# Side-chain replacements in an antibody Fv against a bacterial MPN domain-containing protein

The target, a bacterial MPN domain-containing protein: MILNNEQINYIINHAKKEYPKEVCGIIAGIVDNVKKIYRMKNVSEKPEICYFMDAKEQFKIFKKIRKQSFELLGIYHSHTNSKAYPSLRDVEMAYYDNVVYLIVSLENFNNPKIKAYKILNKKIKEQNIEKG

The starting Fv, numbered sequentially along each chain: VH: EVKLHQSGAELVNPGASVKISCKAPGYTNTYSYTEWVKQRPGHGLEWIGEILPRFGDTNYNEKFKDKATFTADTSSNTAYMQLSSLTSDDSAVYYCAKGPLFYWGQGTTVTVSS VL: DIELTQSPSSMYASLGERVTITCKASQDVSNKLNWFQQKPGKSPKTLIYHASNLMDGVPSRFSGSGSGQDYSLIISSLEFEDMGIYYCLQLSADPVTFGGGTKLELK

Predicted structure:
């Protein structure tokens, strides 16, 4: 997954702005080049410890992605008090096959960590974040 | 590498129906549209329409709305196109594609006997 | 529907030659125009997306340019493997439409 500094900062700033609530969003682009990042509302009943995206809002974004000739590349969310690694719940709730899960950790609020993973058949494999 | 695999060639009688499958085991994103395209020699390429498998959302080219029906089985990562009331004009190669027409299947030849 | 007119419909070119293929849209497609190559008996291969962006694994001798209604595919130095038919397509409006193709043959 290729992200520039502006795109990385856009995700981190979203996470910091909503702290101590988890944030989430949709990452779109072409092949592995990120072109658009959509901040999404976390509508979870327990937003400090998990995230949930409304199905109607997801559908609207997927239509926008199609109209831009882009593809879904990834989903991001933040952890407010744990490291940038998929939790057991993240693995169980990984509905998006063949996409990259990007996790921002604000465990150290002033030193955010960002990491990418694929989750397939409940198996976690770290992915590279390349600077574009 | 993304690999889309389509069902095999069909030889069918006029008036029959055919169902073409498209499997994407290396590209399993159910939140991506599956596109369908018809190609005939001398008539170029024609977009038939698309389906978003996760939500069942379909968009048909008006020319094909009474000819083609899209379905999908997300558990098997398979999209389907059914062609009905076949005529000789339906004899063509049919492609599925994903990633807004970036990744194409190998094509399925349909031949309607006269 | 948006009509795409490709020129030329066919051409002969020599190895090492610069080749230019054009695609004119009947209305503004806002750079939502892709180019693909198709060889006989094979499926399409996408070369260029959004008018000017090269797909991964496509040789750098391919480039795209244009805006609005007028787009071009350029092969800077023709190679033997570049023979085939080249198409443009637009994703600006439904239905998706295709150019008529340009058949590129070795002189």
């Amino acid at each position: 997954m290729i992200l520039n500094n502006e795109q990385i900062n856009y995700i981190i700033n979203h996470a910091k702005k909503e702290y101590p609530k988890e944030v989430c969003g949709i990452i779109a682009g072409i092949v592995d080049n990120v072109k658009k990042i959509y901040r999404m509302k976390n509508v979870s009943e327990k937003p400090e410890i998990c995230y949930f995206m409304d199905a109607k809002e997801q559908f609207k974004i997927f239509k926008k992605i199609r109209k831009q000739s882009f593809e879904l590349l990834g989903i991001y969310h933040s952890h407010t008090n744990s490291k940038a690694y998929p939790s057991l719940r993240d693995v169980e709730m990984a509905y998006y096959d063949n996409v990259v899960y990007l996790i921002v950790s604000l465990e150290n609020f002033n030193n955010p960590k960002i990491k990418a993973y694929k989750i397939l058949n409940k198996k976690i494999k770290e992915q590279n974040i390349e600077k574009g | 590498e993304v690999k889309l695999h389509q069902s095999g060639a069909e030889l069918v009688n006029p008036g029959a129906s055919v169902k073409i499958s498209c499997k994407a085991p290396g590209y399993t994103n159910t939140y991506s549209y599956t596109e369908w395209v018809k190609q005939r020699p001398g008539h170029g390429l024609e977009w038939i329409g698309e389906i978003l498998p996760r939500f069942g959302d379909t968009n048909y080219n008006e020319k094909f709305k009474d000819k083609a029906t899209f379905t999908a089985d997300t558990s098997s990562n398979t999209a389907y196109m059914q062609l009905s009331s076949l005529t000789s004009d339906d004899s063509a190669v049919y492609y599925c594609a994903k990633g807004p027409l970036f990744y194409w299947g190998q094509g399925t030849t349909v031949t309607v006997s006269s | 529907d948006i009509e795409l007119t490709q020129s030329p419909s066919s051409m002969y070119a020599s190895l090492g030659e610069r080749v230019t293929i054009t695609c004119k849209a009947s209305q503004d497609v806002s750079n939502k125009l892709n180019w693909f190559q198709q060889k006989p008996g094979k499926s399409p291969k996408t070369l260029i997306y959004h008018a000017s962006n090269l797909m991964d694994g496509v040789p750098s001798r391919f480039s795209g340019s244009g805006s609005g209604q007028d787009y071009s595919l350029i092969i800077s130095s023709l190679e033997f493997e570049d023979m085939g038919i080249y198409y443009c397509l637009q994703l600006s409006a439904d239905p998706v439409t295709f150019g008529g193709g340009t058949k590129l043959e070795l002189k």

All structures and outcomes here come from prediction rather than measurement, and real binding may differ.

## Design 1

The first replacements are heavy N29I, L52P and D57L. Heavy N29 grazes target L72, N98 and V99, while heavy L52 and D57 rest against target F59. The set is expected to weaken the complex greatly. No reliable pose emerges, though proline could plausibly distort CDR-H2.

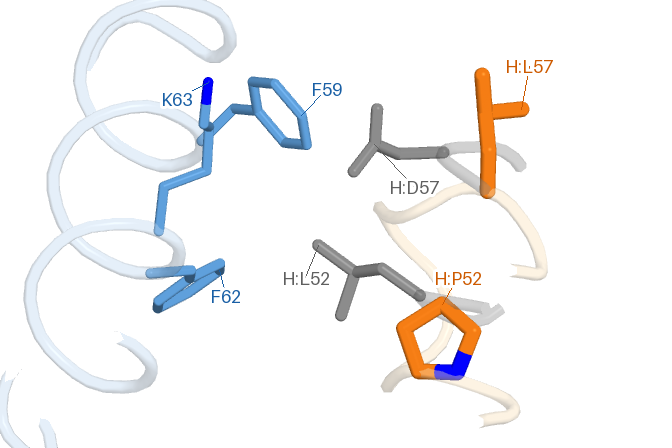
Heavy L52P and D57L near target F59, F62 and K63, with old side chains gray, new ones orange and target residues blue. Throughout, dashed lines are the polar contacts of just the one model drawn; the text goes by what most predictions agree on, which may be fewer bonds.

## Design 2

Here heavy N29A is examined with light Y49H and L91W. Heavy N29 is peripheral, light Y49 contacts target I30, and light L91 contacts target S69. Predicted binding is sharply diminished. The model cannot place the Fv with confidence; tryptophan may be too bulky beside target S69.

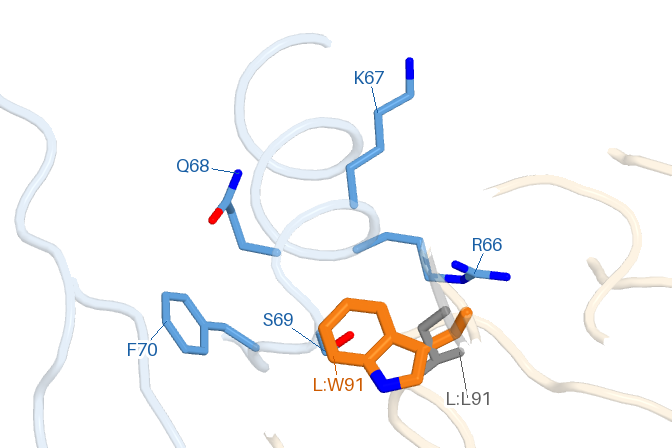
Light L91W, overlaid on the parent's pose, near target R66, Q68 and S69.

## Design 3

Heavy F55M changes a ring lying against target F59 and F62. Light K32D changes a lysine that touches target Q68 and hydrogen-bonds to the target K67 backbone. Introducing both decreases predicted affinity. The pose is uncertain, but losing either aromatic packing or a hydrogen-bond donor could be responsible.

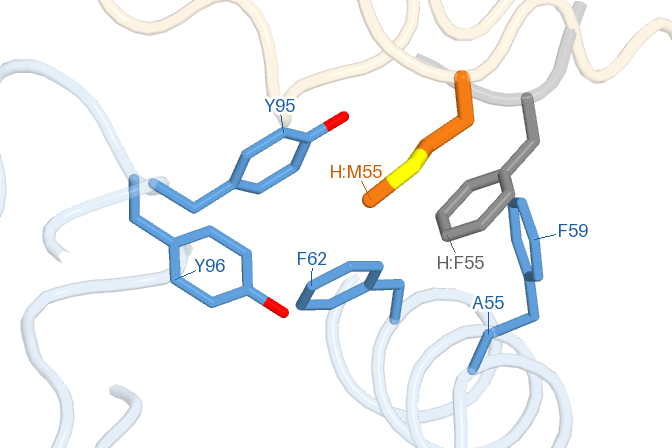
Heavy F55M near target A55, F59 and F62.

## Design 4

Heavy S32Q and G99H enlarge two small residues: the serine has no steady contact, and the glycine only brushes target E71. The pair is expected to improve binding and becomes the parent.

Heavy Q32 meets target E71, while heavy H99 lies against target R66 and hydrogen-bonds to the backbone of target R66 and F70. Filling unused space probably outweighs the lost salt bridge between heavy E35 and target R66.

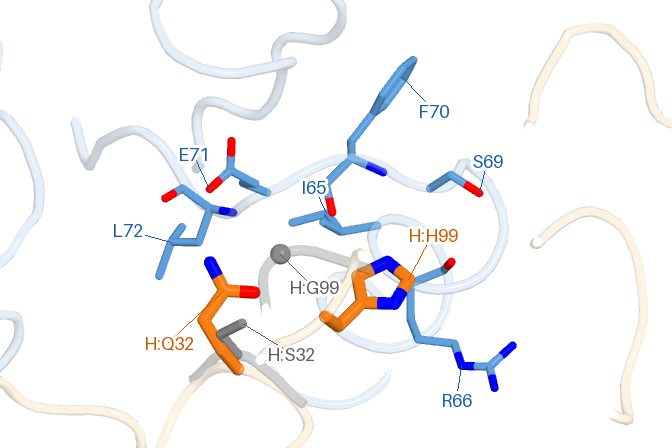
Heavy G99H and S32Q near target R66, F70 and E71.

## Design 5

Next come heavy G26T, Y27E, Y31S and H99Y. Heavy G26 has no steady partner, heavy Y27 skims target N98, heavy Y31 contacts target F62 and Y96, and heavy H99 bonds to the target backbone. Predicted binding remains comparable, so the parent stays.

Heavy E27, S31 and Y99 hydrogen-bond to target N98, D97 and S69, respectively. These gains may simply offset the lost aromatic ring and histidine bonds.

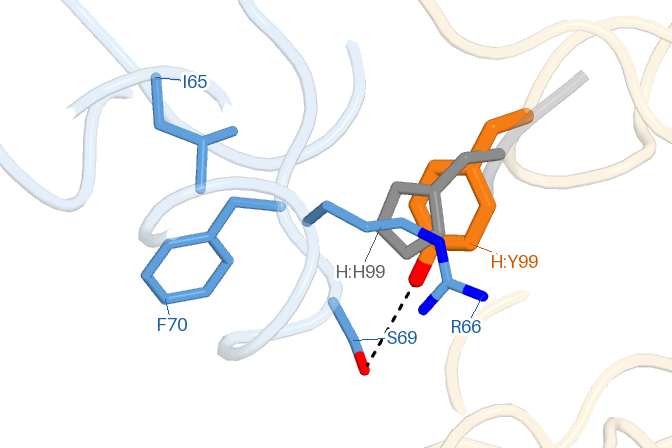
Heavy H99Y near target R66, S69 and F70.

## Design 6

Heavy E50Q neutralizes a salt-bridge partner of target R66, and heavy H99K replaces the ring touching that same arginine. Calculations indicate that the pair strongly disfavors complex formation. No dependable pose results; removing a negative charge while adding a positive one near target R66 may be costly.

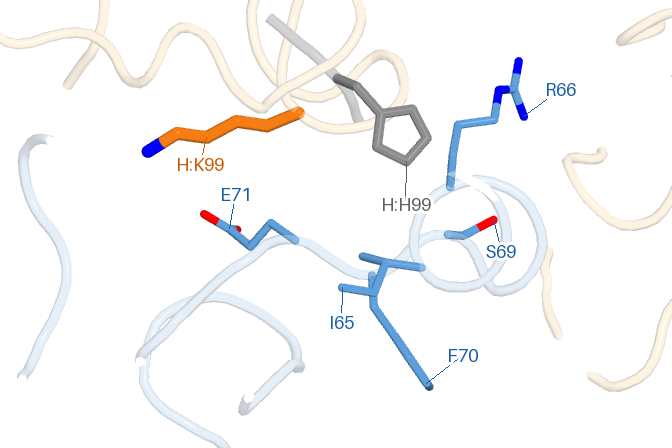
Heavy H99K near target R66, F70 and E71.

## Design 7

In the parent, heavy P100 touches target E71 and light K32 touches target S69. Heavy P100I with light K32R is expected to weaken the complex severely. The binding mode is unresolved, leaving no contacts to explain why.

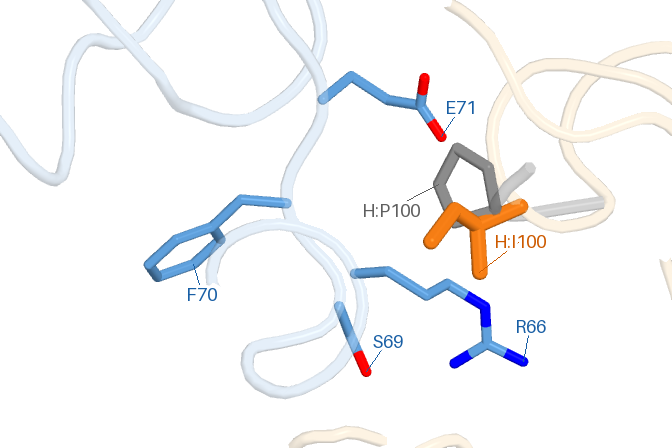
Heavy P100I near target S69, F70 and E71.

## Design 8

Here heavy Y27F and F55M are examined with light Y49F. Heavy Y27 grazes target N98, heavy F55 covers target A55, F59 and F62, and light Y49 meets target I30 and V31. Predicted binding is greatly diminished.

Heavy M55 loses target A55, light F49 loses target V31, and heavy H99 loses its bond to target F70. Thinner packing on both hydrophobic patches may contribute, though these changes seem modest for such a drop.

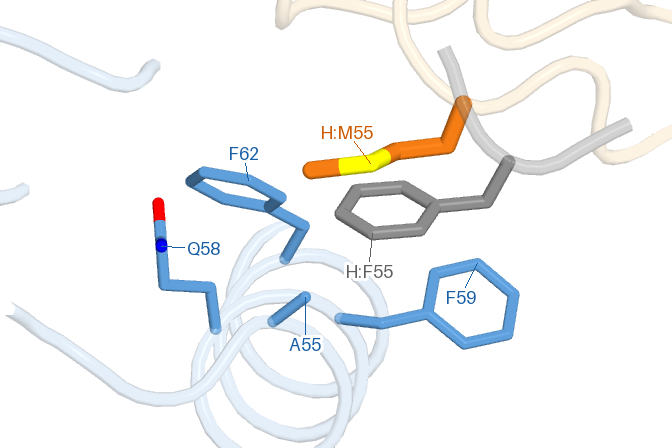
Heavy F55M near target A55, Q58, F59 and F62.

## Design 9

Heavy F102L shrinks a residue touching target I30 and E71, and light V96I enlarges one without steady contacts. Introducing them increases predicted affinity, and both carry forward.

Heavy L102 keeps target I30, and light I96 just reaches target R66. Heavy Q32 gains a hydrogen bond to the target L72 backbone, while heavy H99 loses its bond to target F70. The interface may settle more comfortably, but neither replacement is isolated.

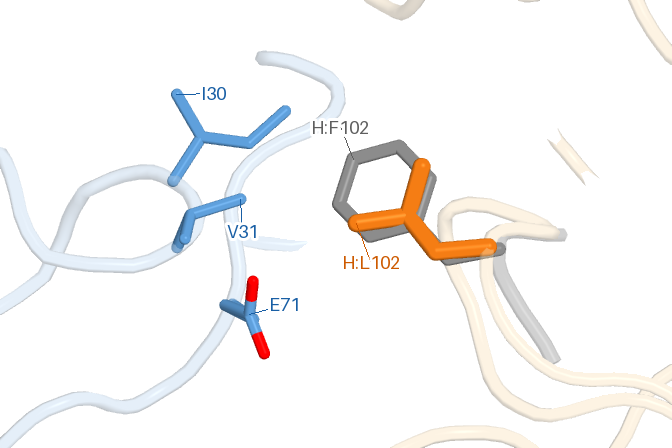
Heavy F102L near target I30, V31 and E71.

## Design 10

Heavy L52 rests on target F59, while light S92 has no lasting contact. Heavy L52F with light S92G is expected to leave binding about as is, and the parent is retained. Heavy F52 contacts target F62 instead, apparently trading one hydrophobic partner for another; light G92 stays uninvolved.

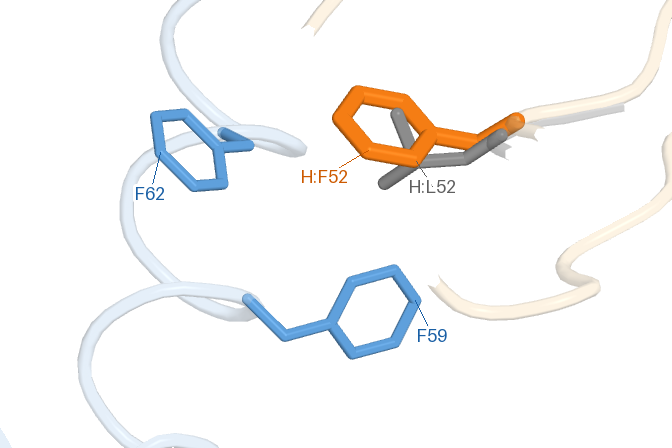
Heavy L52F near target F59 and F62.

## Design 11

Heavy F55V, D57V and P100T introduce β-branched side chains. Heavy F55 and D57 share target F59, and heavy P100 touches target I30, S69 and E71. Predicted binding deteriorates sharply. No convincing pose is found; valine may be too short to cover the target's phenylalanines.

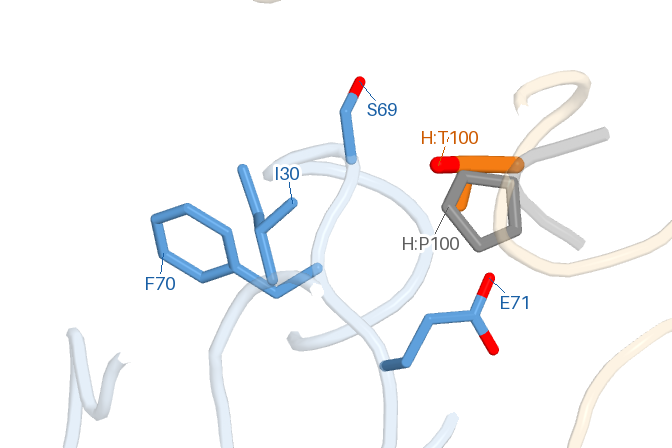
Heavy P100T near target I30, S69 and E71.

## Design 12

Heavy Y33N and F55S exchange rings for small polar groups. Heavy Y33 lies against target R66, and heavy F55 against target A55, F59 and F62. Calculations indicate that the pair strongly disfavors the complex. The Fv finds no trustworthy placement, probably because too much packing surface is gone.

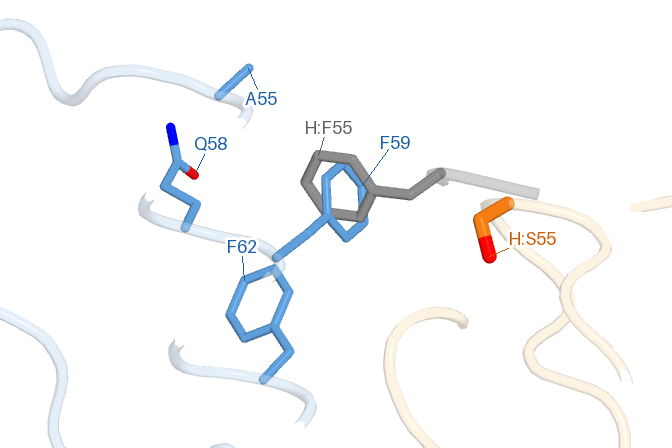
Heavy F55S near target A55, F59 and F62.

## Design 13

This design combines heavy E50Y and L102Y with light Y49W and H50V. Heavy E50 pairs with target R66, and the other three touch target I30. Light H50 also contacts target S69 and F70, hydrogen-bonding to the backbone of the serine. The set is expected to weaken the complex greatly.

Heavy Y50 bonds to target K63, heavy Y102 shifts to target E71, and light W49 keeps its partners. Light V50 retains only target I30. Valine's side chain cannot hydrogen-bond, so releasing the target S69–F70 loop is a plausible cause.

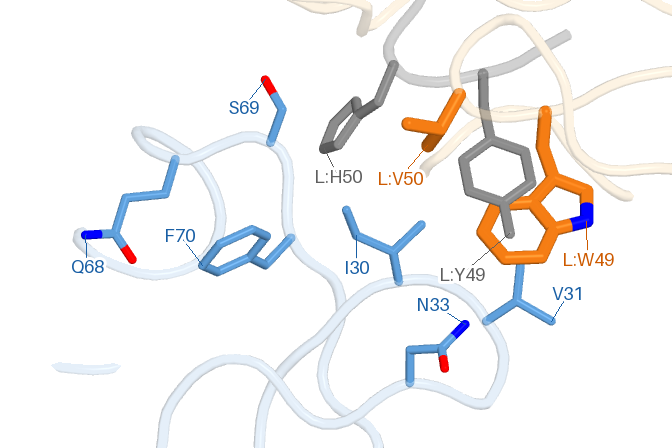
Light H50V and Y49W near target I30, V31, S69 and F70.

## Design 14

Here heavy E50F, L52F and L101F are examined with light S92G. Heavy E50 forms a salt bridge with target R66, heavy L52 touches target F59, and the other two lack steady contacts. Predicted binding is enhanced, making this the parent.

Heavy F50 lies against target R66, perhaps through a cation–π interaction, and heavy F52 meets target F62. Heavy L52F and light S92G were neutral together in design 10, which points toward heavy E50F or an indirect effect of heavy F101, still without steady target contact.

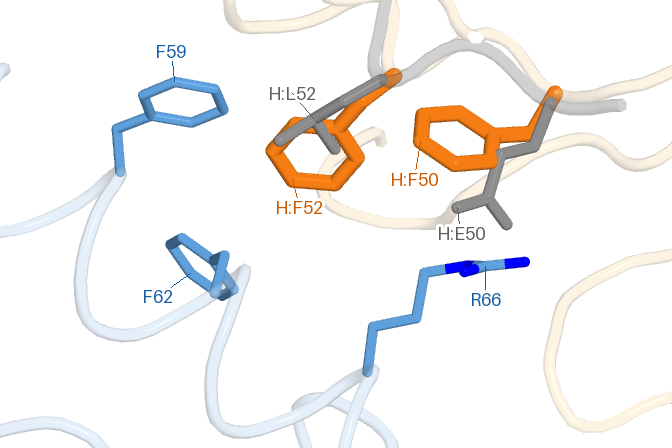
Heavy L52F and E50F near target F59, F62 and R66.

## Design 15

The replacements are heavy D57W, H99R and P100L. Heavy D57 touches target F59, heavy H99 contacts target R66 and S69, and heavy P100 meets target I30, S69 and E71. Introducing them increases predicted affinity, and all are kept.

Heavy W57 spans target F59, F62, K63 and R66, heavy R99 forms a salt bridge with target E71, and heavy L100 contacts target S69 and F70. CDR-H1 also gains hydrogen bonds to target D97 and N98. Broader helix coverage and charge pairing may both help.

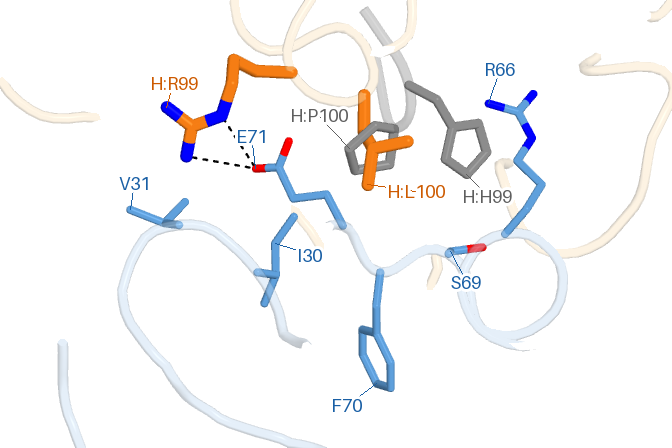
Heavy P100L and H99R near target S69, F70 and E71.

## What the target wants

Design 15 is the best overall, predicted to bind far better than the start, with a confidently modelled interface. It carries heavy S32Q, E50F, L52F, D57W, G99R, P100L, L101F and F102L, plus light S92G and V96I.

Its sequence is: VH: EVKLHQSGAELVNPGASVKISCKAPGYTNTYQYTEWVKQRPGHGLEWIGFIFPRFGWTNYNEKFKDKATFTADTSSNTAYMQLSSLTSDDSAVYYCAKRLFLYWGQGTTVTVSS VL: DIELTQSPSSMYASLGERVTITCKASQDVSNKLNWFQQKPGKSPKTLIYHASNLMDGVPSRFSGSGSGQDYSLIISSLEFEDMGIYYCLQLGADPITFGGGTKLELK

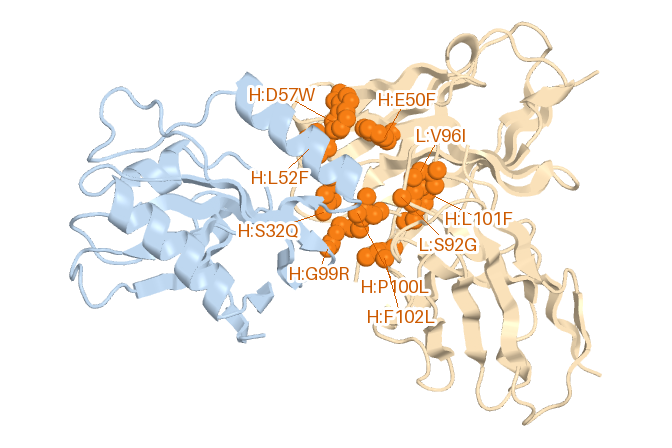
The final complex, with the target pale blue, the binder pale orange and side chains that differ from the start as orange spheres.

The predictions favor large aromatics at heavy 52, 55 and 57 over the target helix bearing F59 and F62. They favor surrounding target R66 with rings at heavy 33, 50 and 57 and acids at heavy 35 and light 94. Heavy R99 suits target E71, while heavy Y31 contacts target F62, L72 and I75 as neighbouring CDR-H1 residues hydrogen-bond to target D97 and N98. Light Y49 and H50 cover target I30, and light K32 and H50 supply hydrogen bonds to the backbone of target Q68 and S69.

The predictions argue against giving up heavy F55 or light K32, Y49 and H50, and against β-branched residues at heavy 100, where leucine is accommodated. Because every replacement came with others, these remain inferences about individual positions.